Scientist: The target is a thioredoxin-like fold domain-containing protein from Hyphomicrobiales: MCAALLLAGAIGSARAAELLYVHDTGCPYCRAFDEQVRPAYGKTPEGRRAPLRQVEFRSTDLAAFALKRPVRYTPTFILVEGGTEIGRIEGFPGDEFFWSRLGQLLESVP

The starting minibinder is: QRIIRRIIRRLKRQARRLLVKLVKQQERLERQQRQQGHQRRQQRRQQRRLRIRIRIIEIILDII

Predicted structure:
């Protein structure tokens, strides 16, 4: 009985990671991400491992996460695991650097 | 070892950019079909070809 509960707890973190996309309306670099990366994001291995979750900059939804510091820029991409920030990409640096930085962040996830 | 990793990085970049382009084209075609309703056979062939290309790129990204 107790052993099954422990295994269920481990299974509960199987979908562990998300990429928070902190977005604001009228943000030019958000528009660039939406045009250059977002259409294909969910069809990549990175996107399946860390599904994209759009969060509006002024919403209270960020309060549900344990962030290392406040969000001050849009876009900001925050890799979270179990609701805790692993790392972030502040701004959109272009598609090539975005993928490279995301890959580095994903390598640090247990 | 380093040369192979650099080649894979470039292939990933090219594949991702092509994937974005094909997904955008697929979305445009789907919008046209909903609006017109008639040009079925040629659009269905085009949609099938796009789905296959997208699937191939997804597989390539999984293995490299």
């Amino acid at each position: 009985m107790c052993a099954a509960l422990l295994l269920a707890g481990a299974i509960g973190s199987a979908r562990a990671a998300e990429l928070l996309y902190v977005h604001d309306t009228g943000c030019p670099y958000c528009r660039a991400f939406d045009e250059q990366v977002r259409p294909a994001y969910g069809k990549t291995p990175e996107g399946r491992r860390a599904p994209l979750r759009q969060v509006e900059f002024r919403s209270t939804d960020l309060a549900a996460f344990a962030l290392k510091r406040p969000v001050r820029y849009t876009p900001t991409f925050i890799l979270v695991e179990g609701g805790t920030e692993i790392g972030r990409i502040e701004g959109f640096p272009g598609d090539e650097f975005f993928w490279s930085r995301l890959g580095q962040l994903l390598e640090s996830v247990p | 070892q380093r040369i192979i990793r650099r080649i894979i990085r470039r292939l990933k970049r090219q594949a991702r950019r092509l994937l974005v382009k094909l997904v955008k084209q697929q979305e445009r075609l789907e919008r046209q079909q909903r609006q017109q309703g008639h040009q079925r056979r040629q659009q269905r062939r085009q949609q099938r070809r796009l789905r296959i290309r997208i699937r191939i790129i997804e597989i390539i990204l999984d293995i490299i």

Where do they meet?

Colleague: The structures here are computed rather than measured, so read every binding effect as a prediction. The binder's two helices lie against a mostly helical site. On its first helix, Arg13, Arg16 and Arg17 form salt bridges with target Glu96, Glu46 and Asp95, respectively, while Leu19, Val20, Val23 and Lys24 cover a patch between target Glu35 and Lys43. Its second helix meets target Lys43, Pro45 and Arg48.

Scientist: Each trial makes swaps in the parent, meaning the best binder so far. Should Arg17Gln+Ile54Lys bind worse than the parent?

Colleague: Yes, it is predicted to bind far worse. In the parent, Arg17 pairs with target Asp95 and Ile54 rests against target Lys43. The variant has no reliable placement. Losing a charge pair or bringing two lysines together could each hurt.

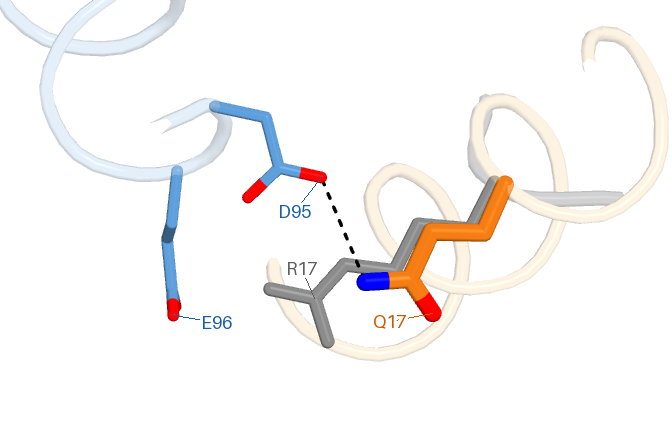
Arg17Gln is shown near target Asp95 and Glu96, with the old side chain gray, the new one orange and target residues blue. Only one of the repeated predictions is pictured each time, with dashes for its possible hydrogen bonds; the description keeps to bonds found in a majority of the models.

Scientist: What verdict would you give Arg17Asn?

Colleague: Unfavourable; predicted binding goes down. Asparagine only grazes target Asp95, where arginine makes a salt bridge. A short, neutral side chain probably lacks both the reach and the charge for that partner.

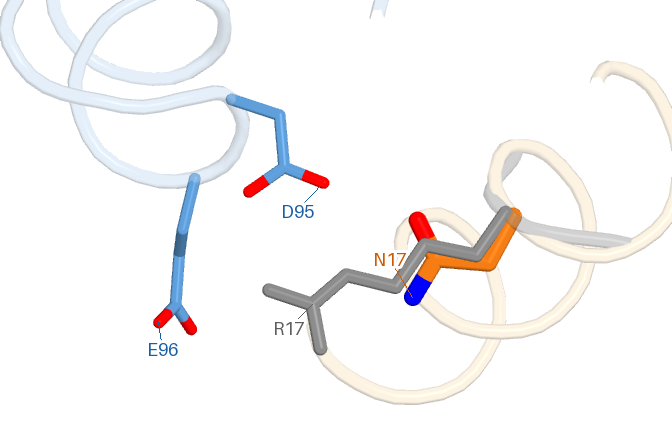
Arg17Asn is shown with target Asp95 and Glu96.

Scientist: Does Val20Tyr+Lys24Gln reduce affinity?

Colleague: Yes, modelled affinity drops sharply. Binder Val20 sits against target Gln36 and Pro39, while binder Lys24 lies along target Glu35 and Pro39 and hydrogen-bonds to the Glu35 backbone. How the variant sits is uncertain. Tyrosine may be too bulky, or glutamine a poor substitute for lysine's long chain.

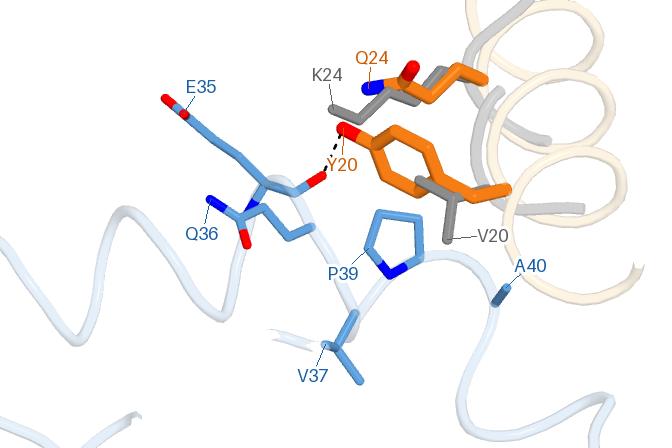
Val20Tyr+Lys24Gln is shown with target Glu35, Gln36, Val37, Pro39 and Ala40.

Scientist: Is binding worse or better with Leu19Gln+Val20Met?

Colleague: Much worse, by prediction. The parent's Leu19 nestles against target Ala40 and Lys43, beside the patch that its Val20 covers. No dependable arrangement emerges for the variant. Glutamine makes a greasy position polar and methionine lengthens a compact one, so either might spoil the fit.

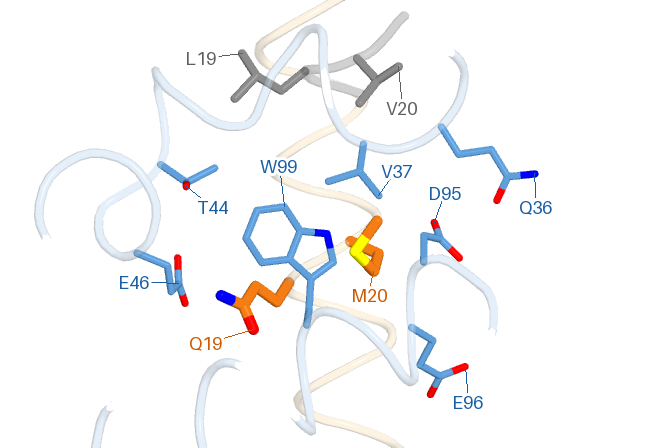
Leu19Gln+Val20Met is overlaid on the parent's pose, with target residues including Gln36, Val37, Thr44 and Trp99.

Scientist: Does Leu19Val reduce binding?

Colleague: Yes, it greatly reduces predicted binding, and the binder can no longer be placed with confidence. Valine is still hydrophobic, but it is shorter and less suited to a helix. I infer that contact with target Ala40 and Lys43 depends on leucine's reach and shape.

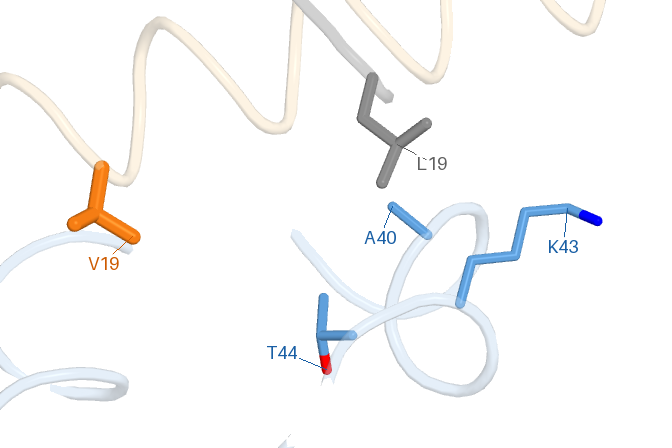
Leu19Val is overlaid on the parent's pose beside target Ala40, Lys43 and Thr44.

Scientist: Does Arg16Asp hurt or help?

Colleague: It is expected to hurt badly. Binder Arg16 pairs with target Glu46 and leans on target Trp99. The variant's contacts are uncertain, but aspartate would plausibly repel the glutamate and offer little surface to the tryptophan ring.

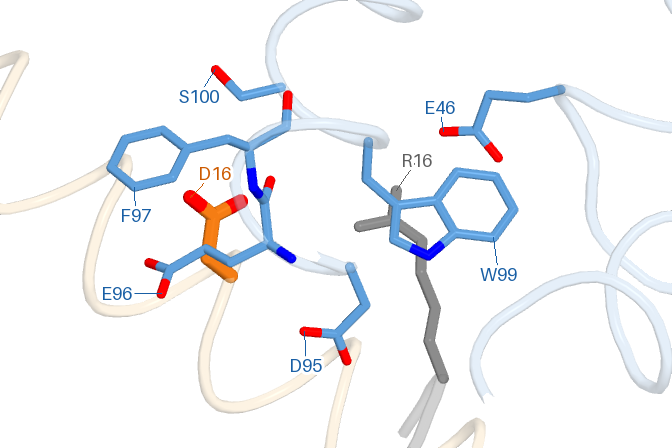
Arg16Asp is overlaid on the parent's pose, with target residues including Glu46, Asp95, Glu96 and Trp99.

Scientist: Should Lys24Leu+Asp62Glu bind worse than the parent?

Colleague: Yes, far worse in the prediction, so the starting design remains the parent. The variant has no trustworthy pose. Leucine's side chain cannot supply lysine's hydrogen bond to the target Glu35 backbone. Glutamate keeps the charge that pairs binder Asp62 with target Arg48, but its extra length might misalign the pair.

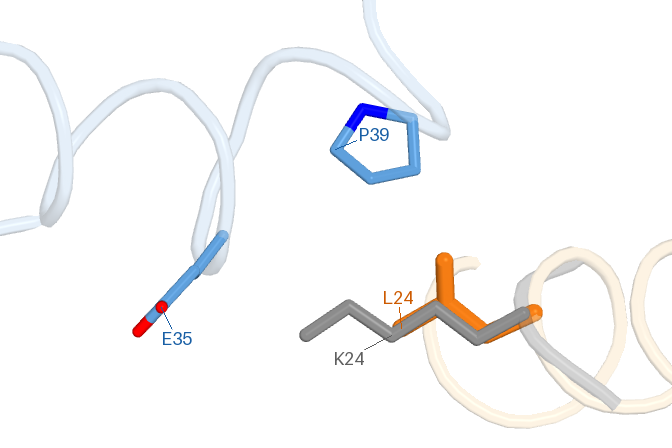
Lys24Leu is overlaid on the parent's pose near target Glu35 and Pro39.

Scientist: What is your verdict on Gln42Arg+Glu58Ile?

Colleague: Favourable; predicted binding goes up, and this becomes the parent. Binder Ile58 still lies against target Lys43, though glutamate's salt bridge is gone and binder Ile54 loses its packing on that lysine. Isoleucine may suit the hydrocarbon part of the lysine side chain. Binder position 42 has no lasting target contact before or after, but the swaps come together, so neither gets sole credit.

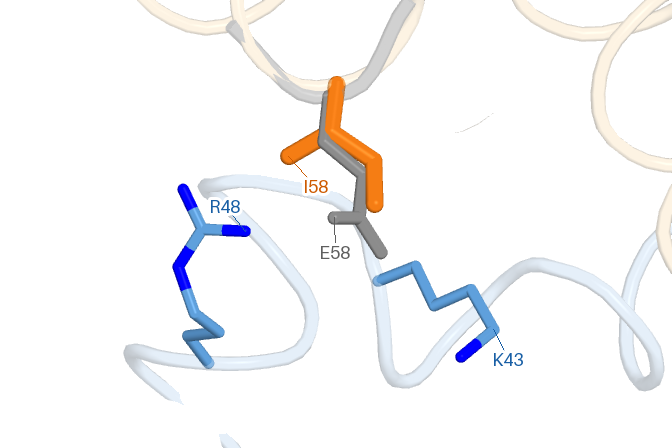
Glu58Ile is shown with target Lys43 and Arg48.

Scientist: Does Ile58Leu+Leu61Met reduce affinity?

Colleague: Yes, computed affinity falls steeply. Binder Leu58 still meets target Lys43, and binder Met61 keeps leucine's contact with target Pro45 while adding target Thr44. Those contacts don't explain the loss; touching more of the target need not mean fitting it better.

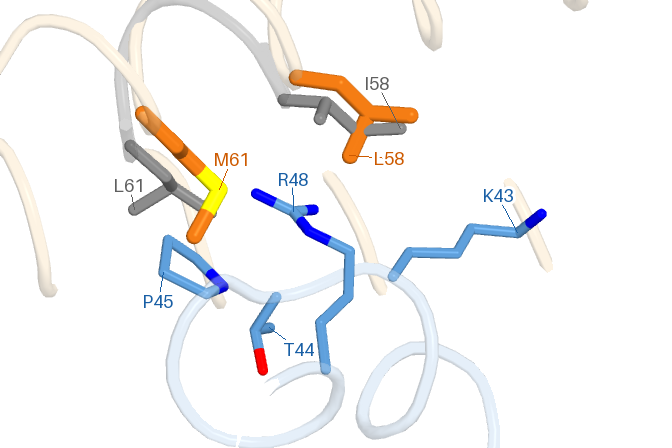
Ile58Leu+Leu61Met is shown with target Lys43, Thr44, Pro45 and Arg48.

Scientist: Is binding worse or better with Arg9Lys+Arg16Pro?

Colleague: Predicted binding is far worse, with no convincing placement. Binder Arg9 has no steady partner on the target, whereas Arg16 engages target Glu46 and Trp99. Proline removes that charge and tends to break helices, making it the likelier cause, though this trial doesn't isolate it.

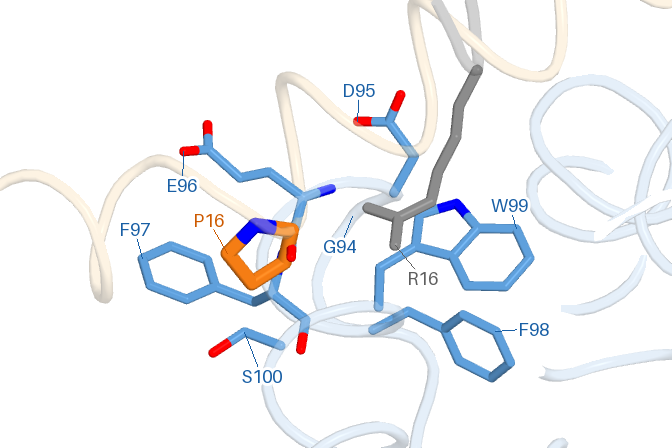
Arg16Pro is overlaid on the parent's pose beside target Gly94 through Ser100.

Scientist: Does Ile54Asp+Asp62Asn reduce binding?

Colleague: Yes, a large reduction is predicted. Binder position 54 only brushes target Lys43 with either side chain. At binder position 62, the salt bridge to target Arg48 gives way to a faint contact with target Pro45. That lost pairing may matter, as may aspartate's poor fit within a helix.

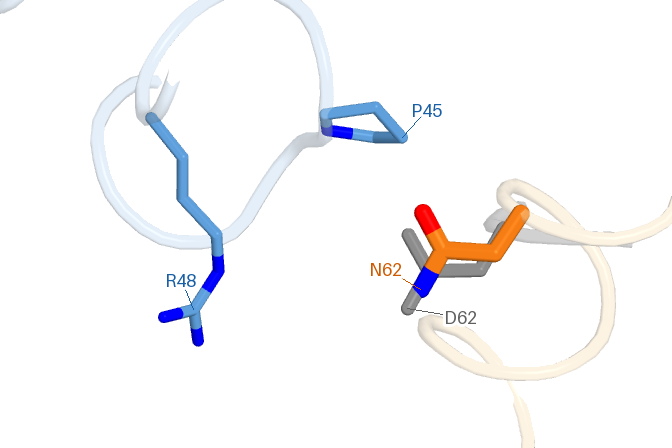
Asp62Asn is shown with target Pro45 and Arg48.

Scientist: Would you say Gln26Glu hurts or helps?

Colleague: It helps predicted binding and is carried into the parent. Neither side chain makes sustained contact with the target, so the contacts offer no explanation. An added negative charge might stabilize this very positive helix, but that is conjecture.

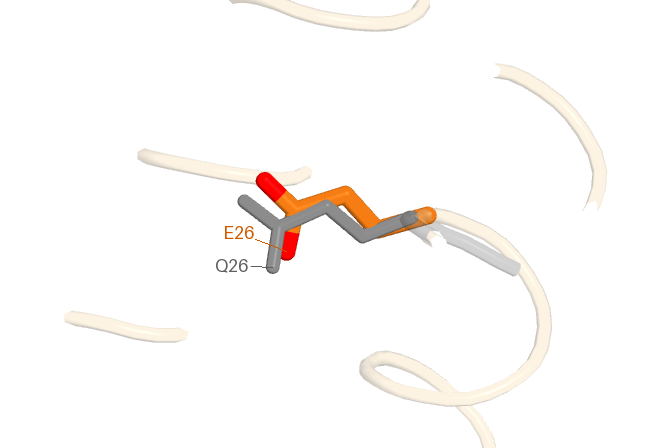
Gln26Glu is shown with no target residue close enough to draw.

Scientist: Should Val23Thr+Leu61Ile bind worse than that parent?

Colleague: Yes, it is expected to bind much worse. The parent's Val23 sits against target Pro39 and Lys43, and its Leu61 against target Pro45. The variant's position is unresolved. Threonine adds a hydroxyl to a nonpolar contact and isoleucine moves a branch point, so either could disturb the packing despite their similar sizes to the originals.

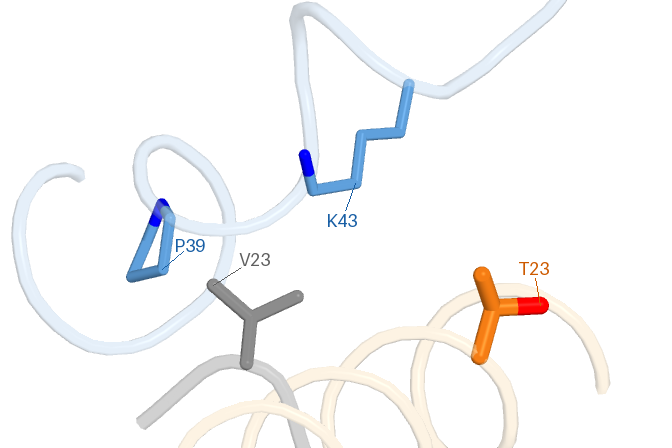
Val23Thr is overlaid on the parent's pose near target Pro39 and Lys43.

Scientist: What verdict does Ile58Met get?

Colleague: Strongly unfavourable; modelled binding goes far down. Methionine rests on target Lys43 as isoleucine does, so no lost partner accounts for it. Perhaps the stiffer, branched isoleucine fits there better than a flexible chain.

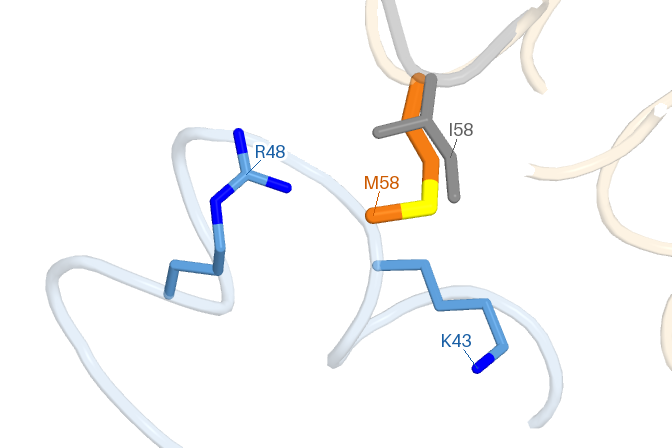
Ile58Met is shown with target Lys43 and Arg48.

Scientist: Does Lys24His reduce affinity?

Colleague: Yes, predicted affinity decreases. Histidine keeps the hydrogen bond to the target Glu35 backbone and the contact with target Pro39, but loses the packing along Glu35. Binder Leu61 also loses its packing against target Pro45, suggesting a shift across the interface. The hydrogen bond alone appears insufficient to replace lysine.

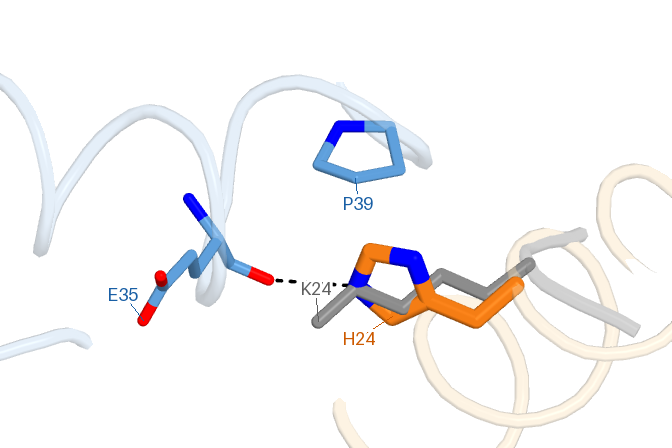
Lys24His is shown with target Glu35 and Pro39.

Scientist: Is binding worse or better with Arg2Ile+Gln39Leu?

Colleague: Better, according to the prediction, and both swaps are kept. Binder position 2 is in the first helix and position 39 is in the loop. Neither holds a target contact before or after, so the contacts don't reveal why the pair helps or which swap matters.

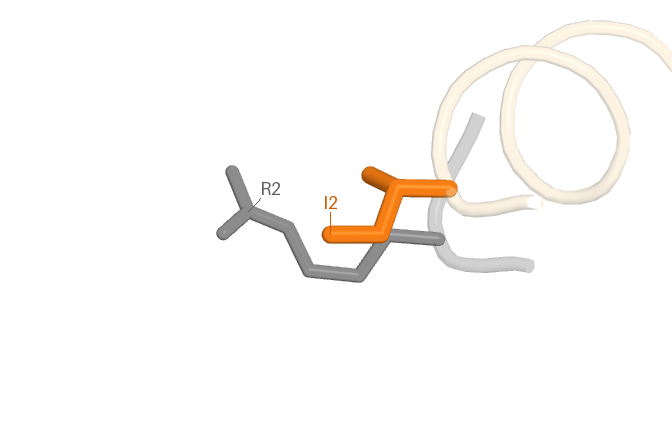
Arg2Ile is shown with no target residue near enough to draw.

Scientist: Which design is best overall?

Colleague: The one carrying Arg2Ile+Gln26Glu+Gln39Leu+Gln42Arg+Glu58Ile. It has a confidently modelled interface and is predicted to bind far better than the start: QIIIRRIIRRLKRQARRLLVKLVKQEERLERQQRQQGHLRRRQRRQQRRLRIRIRIIIIILDII

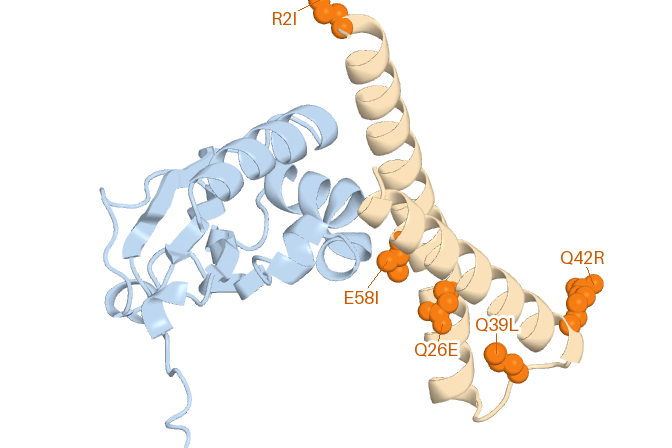
The final complex shows the target in pale blue and the binder in pale orange, with side chains that differ from the start as orange spheres.

Scientist: So what does this target want from a binder?

Colleague: The predictions favor closely fitted nonpolar side chains flanked by charge pairs. The binder keeps long, positive Arg13, Arg16 and Arg17 for target Glu96, Glu46 and Asp95, though Arg13 is never varied, and negative Asp62 for target Arg48. Binder Lys24 supplies both packing and a hydrogen bond to the target Glu35 backbone. Binder Leu19, Val20 and Val23 cover the patch around target Pro39 and Ala40, while binder Ile58 and Leu61 rest on target Lys43 and Pro45.

They argue against shortening binder Leu19, removing or reversing the charges at Arg16 and Arg17, or putting histidine at 24 or methionine at 58. Paired swaps involving binder positions 20, 23, 61 and 62 also fare badly, even when chemically conservative. Apart from Glu58Ile, every retained swap lies outside the steady contacts, so the predictions favor preserving this face of the binder and exploring the positions away from it.